The site on FlaR, a bacterial DNA topology modulation protein, posed a mixed chemical problem: aromatic and aliphatic side chains, which favor burial, lay beside acidic and basic ones, which need water or polar partners. All structures and binding effects were predictions from scoring modelled interfaces, not measurements.

Target: MKIQIIGYSGSGKSTLAKTLANHYNLPLLYLDAVNFYDNWQERTFEEKNAIVEKFLNDNPDGWVIDGNYSNIGKRRFEESDITIFLNYNRFYCYKMAKQRFKENKNKKRESCPCIETFDLGFRWWILYQSRTNKRRKKHIENLNKTKNIKLTFKNRKQLEKYLRKNNILN

Starting nanobody: QVQLQESGGGLVQAGGSLRLSCAASGSTLSTYDTGWYRQAPGKEREFVAAINSDGSTFYADSVKGRFTISRDNAKNTVYLQMNSLKPEDTAVYYCAVFRYEYGFRLYWGQGTQVTVSS

The predicted pose of the binder on its target:
Amino acid sequence: MKIQIIGYSGSGKSTLAKTLANHYNLPLLYLDAVNFYDNWQERTFEEKNAIVEKFLNDNPDGWVIDGNYSNIGKRRFEESDITIFLNYNRFYCYKMAKQRFKENKNKKRESCPCIETFDLGFRWWILYQSRTNKRRKKHIENLNKTKNIKLTFKNRKQLEKYLRKNNILN
Amino acid sequence: QVQLQESGGGLVQAGGSLRLSCAASGSTLSTYDTGWYRQAPGKEREFVAAINSDGSTFYADSVKGRFTISRDNAKNTVYLQMNSLKPEDTAVYYCAVFRYEYGFRLYWGQGTQVTVSS
């Protein structure tokens, strides 16, 4: 089973990815960890693509990948069995990102090699710059690259209902 | 690591114009979202303008119609053209670069002072 998770920042993609990977006993790759070194220094395109390609080659029987970076490891879209789009409201994502920052202040997250911030720039970006029509269309395009199951959840209640129905969440 | 260098600040009379520049090294600005922020003495930093990697632009209501953000890819530089300046525009102006899509981190420049006298 090969699962991709895409969605807006603050939607809980990495938490869902870990939940699914643990439930199905699958290897997990966070694309933020592929994209950046520990100091937010970005890897080259070639380095990023090589890491994803190796992960796909090493795990032919299944995986979970968290992240949107559509130009990196494009093969994952062709191979995925399920793509999940967390299409949550921007104010909900803002609130959850704020809560995540408070809970993890000055700590590295498993899904990100660097300490995350919640400064004015990120707050403005999450509410407005990430929510343009072009960027919404890009998420839909990426979802539609999946040949098999496409799932979209507009809120956490819909996601939780799906997870309970599938015995992933008790 | 991305390094940002702001320039173009200074002292100007009300009604005047300035053009701020944000030049980057260590990255290509056309692949990032870039913004301008400002901080007046005794106040919190506030949003001014932004230009996305796809060319979309955003402005604070207080500067709409007076300020214009643009990018010159050949010079790897983002500009803020500030027209019809008011004393309320007096602040340190910061350039910021954001990573998209969903590996968000903010880099800040050192700031450039803009002072608008009445």

Numbering is sequential along each chain, not by an antibody scheme. Swaps were made in the binder, and each trial was compared with the reference, the best design up to then.

## Trial 1: CDR3

The swaps were R to V at position 105 and Y to L at position 107. R105 had packed against target W40, and Y107 had hydrogen-bonded to its backbone. The pair was predicted to diminish binding. Neither replacement held W40, the binder shifted, and its D33 lost target W125 and R135, suggesting that the W40 contacts helped set the pose.

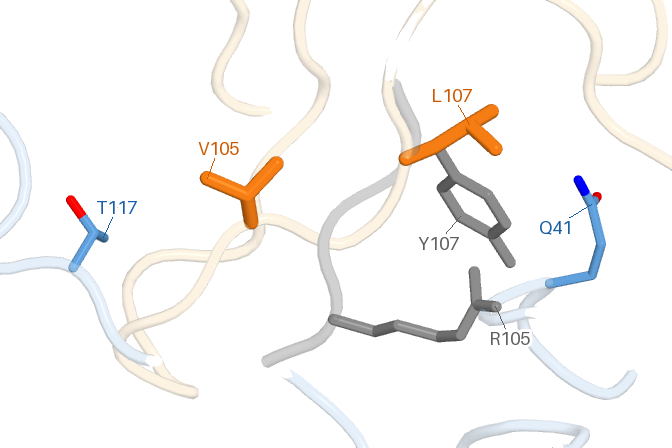
R to V at 105 and Y to L at 107 near target Q41 and T117, with the old binder overlaid on the new pose (old side chains gray, new orange, target blue). Dashes in these pictures mark polar contacts in a single prediction; the description keeps to bonds found in a majority of the models.

## Trial 2: CDR1 and CDR3

This trial combined L to Y at position 29, Y to D at 102 and F to G at 104. L29 had no steady contact, Y102 grazed target S9, D32 and Y69, and F104 lay against target F122. The set was predicted to be helpful and became the reference. D102 formed a salt bridge with target K13, binder Y100 took over F122, and Y29 remained free. Charge pairing plausibly contributed, though no swap was isolated.

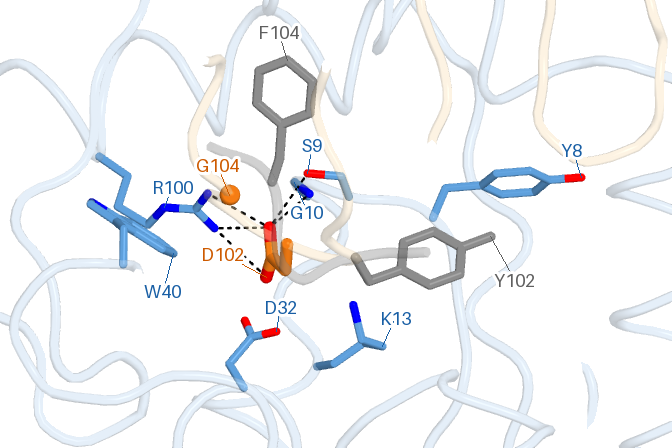
Y to D at 102 and F to G at 104 near target K13, W40 and R100.

## Trial 3: CDR1 and CDR3

Y to F at position 32 removed a hydroxyl bonded to target E42, while G to F at 103 enlarged a residue with only glancing contacts. Together they were predicted to destabilize the complex strongly. F103 packed widely, including on target D32, R100, R109 and E116, but covering charges with a nonpolar ring may have been costly, as may the lost hydrogen bond.

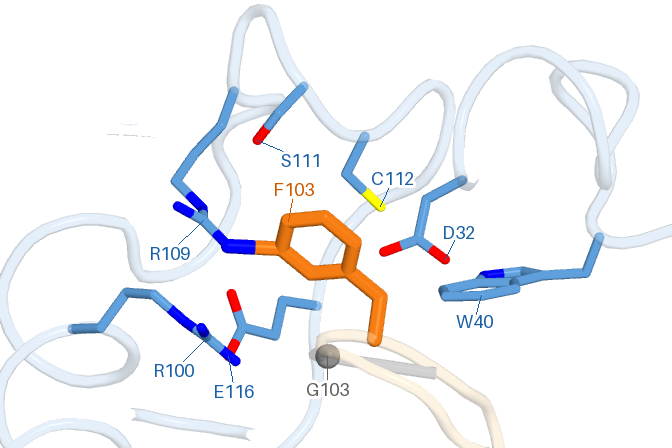
G to F at 103 among target D32, W40, R100, R109 and E116.

## Trial 4: CDR3

The swaps were E to D at position 101, which had bonded to the backbone of target N68 and Y69, and L to S at 106, which had touched target G121. They were predicted to boost binding and were carried forward. D101 bonded to both the backbone and side chain of N68, and S106 to target D119. These bonds apparently outweighed D101's closeness to the like-charged target D32.

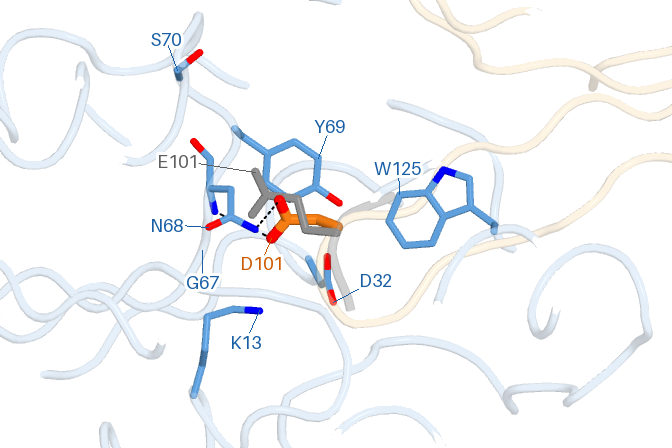
E to D at 101 beside target D32, N68 and Y69.

## Trial 5: CDR1 and CDR3

T to D at position 34 accompanied G to S at 103. The old backbones had bonded to target Q129 and D32, respectively. The pair was predicted to be harmless but no better, and the reference stayed. S103 added a side-chain bond to D32 while D34 lost the Q129 bond, so the effects may have cancelled.

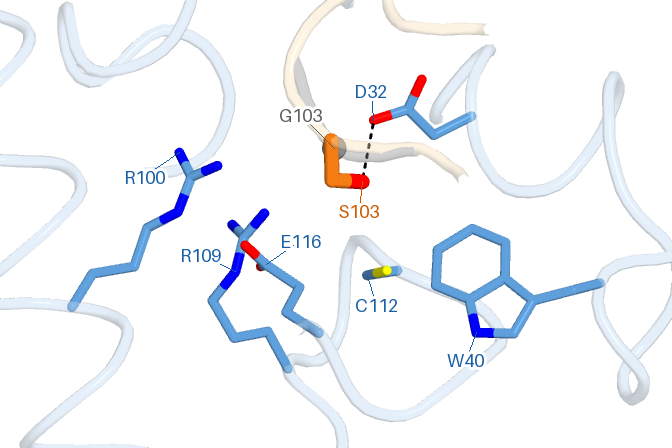
G to S at 103 near target D32 and E116.

## Trial 6: CDR1 and CDR3

The swaps were D to S at position 33 and D to E at 102. D33 had bonded to target W125 and paired with R135; D102 had engaged target S9, G10, K13, R100 and R109. This combination was predicted to be harmful. S33 lost both polar contacts, a likely cost, while the longer E102 kept the K13 and R100 salt bridges but left S9, G10 and R109.

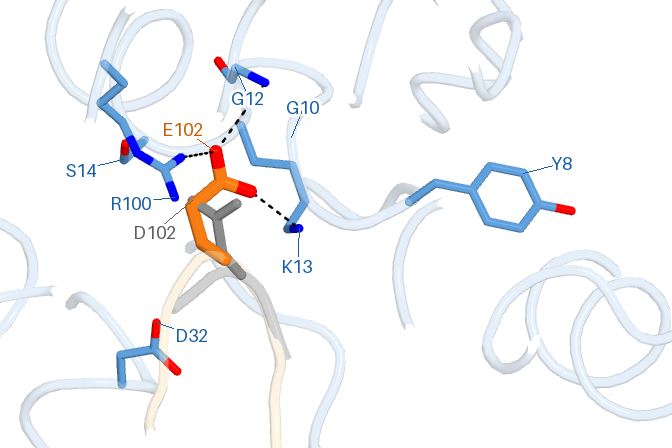
D to E at 102 near target G12, K13 and R100.

## Trial 7: CDR3

R to N at position 99, D to L at 102 and S to K at 106 replaced residues that held target F36 and E42, the basic cluster around K13, and D119, respectively. Binding was predicted to diminish sharply. The pose shifted, N99 made little contact, and L102 moved to target N35 and F36. K106's salt bridge with D119 apparently could not repay the lost charge pairs.

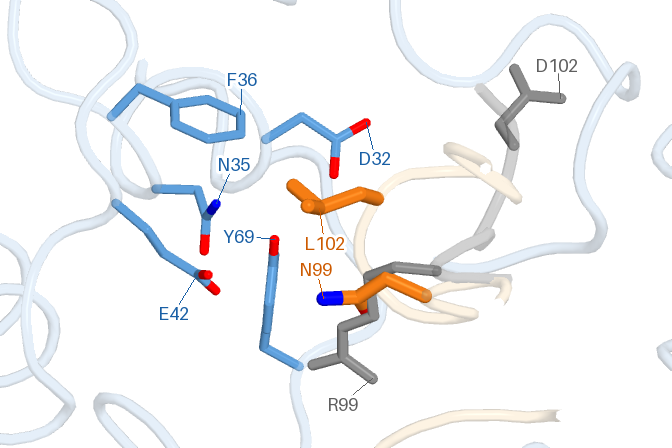
D to L at 102 and R to N at 99 near target N35, F36 and E42, with the old binder overlaid on the new pose.

## Trial 8: CDR1 and CDR3

D to Y at position 33 altered the partner of target W125 and R135, and F to Q at 98 removed a ring resting on target G121 and Q129. The swaps were predicted to be very harmful. Both new residues packed on W125, but Y33 offered R135 only a neutral hydrogen bond. Losing the salt bridge, the ring at 98, or both could explain the result.

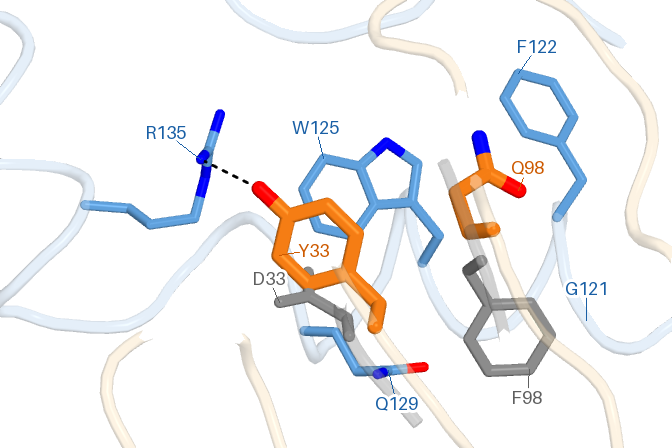
D to Y at 33 and F to Q at 98 near target G121, W125 and R135.

## Trial 9: CDR3

The swaps were G to E at position 104, which had brushed target F36, W40 and E116, and S to D at 106, which had bonded to target D119. They were predicted to destabilize the complex severely. The pose shifted, and although E104 paired with target R100, it lay near target D32 and E116, while D106 faced D119. Repulsion among acids was the likely cause.

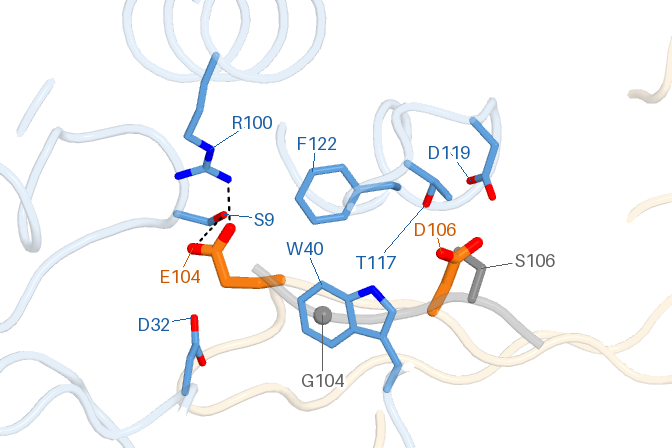
G to E at 104 and S to D at 106 near target D32, R100 and D119.

## Trial 10: CDR2

N to A at position 52 removed an amide bonded to the backbone and side chain of target Q129; S to G at 56 removed only faint contacts with target T132 and K134. The pair was predicted to be very harmful. No reliable pose emerged, so loss of the Q129 bonds remained a tentative explanation.

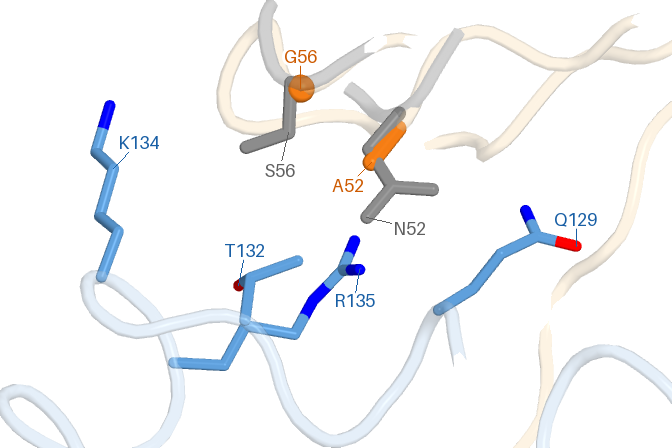
N to A at 52 and S to G at 56 near target Q129, T132 and K134.

## Trial 11: CDR1 and CDR3

The swaps were T to I at position 28, which lacked steady contact, and R to V at 99, which had packed on target F36 and paired with E42 but lay near K48. Predicted to stabilize the complex, they entered the reference. V99 retained F36, I28 grazed E42, and binder Y29 settled onto target E42 and R43. This CDR1 engagement and relief of repulsion from K48 may have outweighed the lost salt bridge.

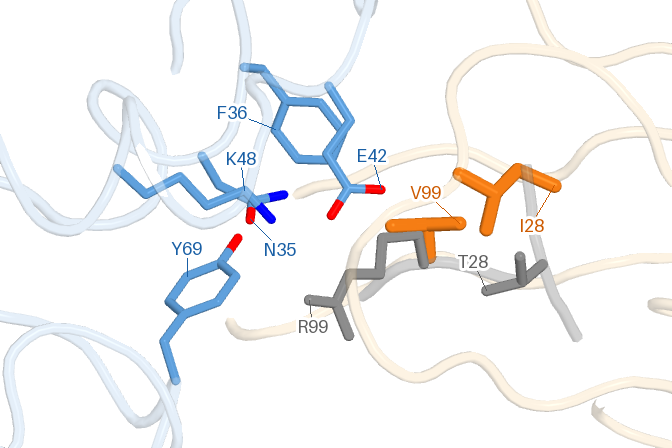
R to V at 99 and T to I at 28 near target F36, E42 and K48.

## Trial 12: CDR1 and CDR2

This trial joined S to K at position 30, D to E at 33 and F to Q at 58. S30 had bonded to target E42, D33 to W125 and R135, and F58 had covered Y128, Q129 and T132. The three were predicted to diminish binding greatly. K30 and its neighbor Y29 disengaged, E33 kept the salt bridge without the W125 bond, and Q58 lost Y128. Any of these losses could have mattered.

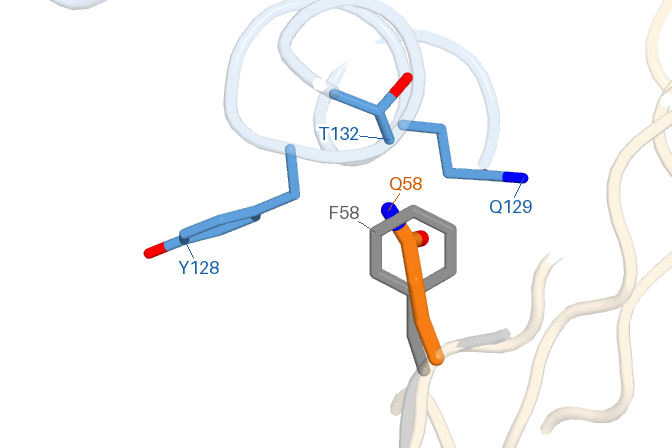
F to Q at 58 beside target Y128, Q129 and T132.

## Trial 13: CDR1 and CDR3

The swaps were Y to L at position 29, D to F at 102 and S to L at 106. The old residues had contacted target E42 through T44, the K13 cluster and D119, respectively. The set was predicted to be highly harmful. L29 made no steady contact, L106 returned to target G121, and F102 lay against target K13, D32 and D66, probably covering charges it could not compensate.

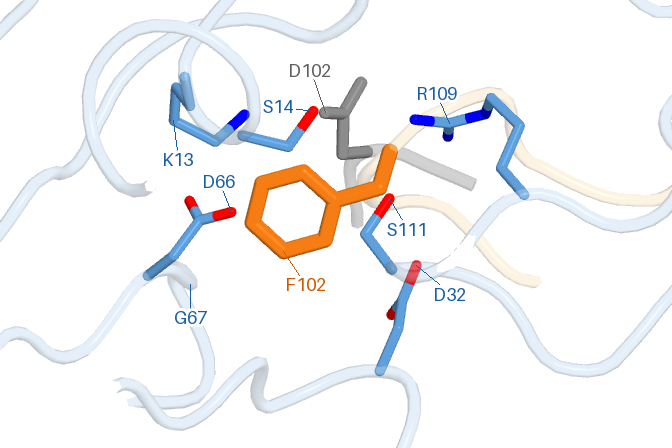
D to F at 102 among target K13, D32, D66 and R109.

## Trial 14: CDR1 and CDR3

Y to L at position 29, the partner of target E42 through T44, came with D to R at 101, which had bonded to target N68 and Y69. The complex was predicted to be destabilized. Binder L29 and S30 left E42, and R101 packed on target F36 and Y69 without the former bonds. Removing an acid near target D32 apparently did not offset these losses.

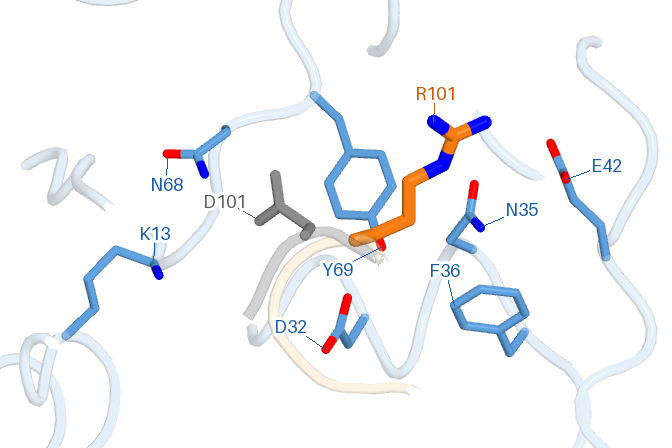
D to R at 101 near target F36, N68 and Y69.

## Trial 15: CDR2

A to T at position 50 and N to Q at 52 enlarged two residues that contacted target Q129. They were predicted to diminish binding steeply. The model found no dependable pose, so crowding or a misplaced amide could only be suspected.

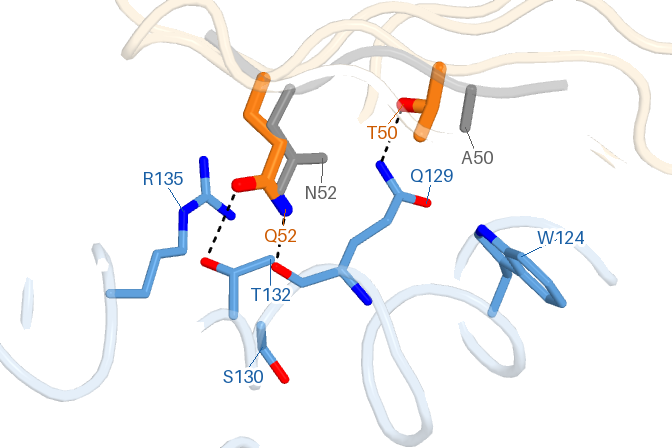
N to Q at 52 and A to T at 50 near target W124 and Q129.

## Trial 16: CDR2 and CDR3

The swaps were A to T at position 50 and N to Y at 52, both partners of target Q129, and G to S at 103, whose backbone bonded to target D32. They were predicted to be very harmful. T50 scarcely reached Q129, Y52 lay on target T132 and K134, and S103 again bonded to D32. Since S103 had appeared in a neutral trial, the CDR2 swaps were the likelier cause.

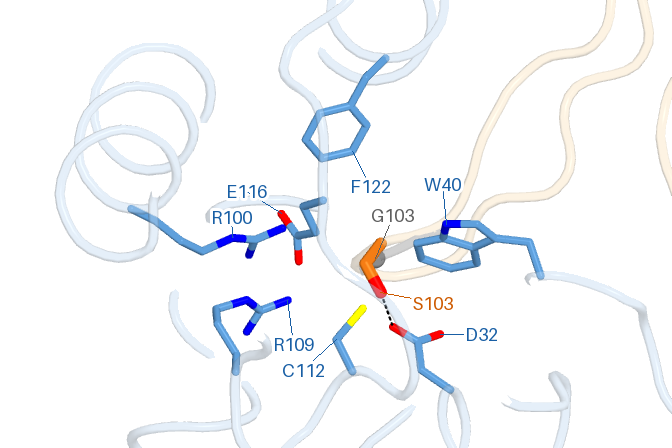
G to S at 103 near target D32, C112 and E116.

## The final design and the target's preferences

The best design came from trial 11. Its seven swaps, accumulated in trials 2, 4 and 11, were together predicted to boost binding greatly over the start, with a confidently modelled interface.

Final nanobody: QVQLQESGGGLVQAGGSLRLSCAASGSIYSTYDTGWYRQAPGKEREFVAAINSDGSTFYADSVKGRFTISRDNAKNTVYLQMNSLKPEDTAVYYCAVFVYDDGGRSYWGQGTQVTVSS

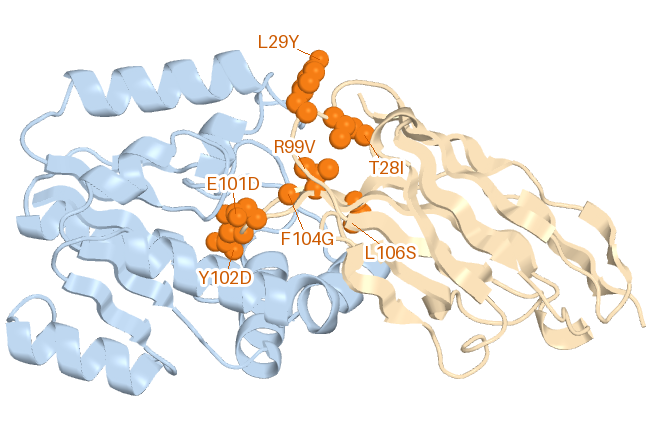
The final complex, with the target pale blue, the binder pale orange and side chains differing from the start as orange spheres.

Because swaps always came in groups, individual preferences remained inferences. The predictions favored short acids at binder positions 102, facing target K13 and R100, 101, facing N68 and Y69, and 33, facing W125 and R135. They also favored precisely sized polar groups: binder N52 at target Q129, S106 at D119 and S30 at E42.

Packing came from binder Y29 on target E42 through T44, V99 on F36, and F58, F98 and Y100 along the target's G121 to T132 stretch. Binder R105 and Y107 held target W40, while framework Y37, R45 and F47 covered target L120 and W124. The predictions favored small residues at 103 and 104, and disfavored nonpolar side chains at 102, added acids near target E116 and D119, and every design that replaced N52.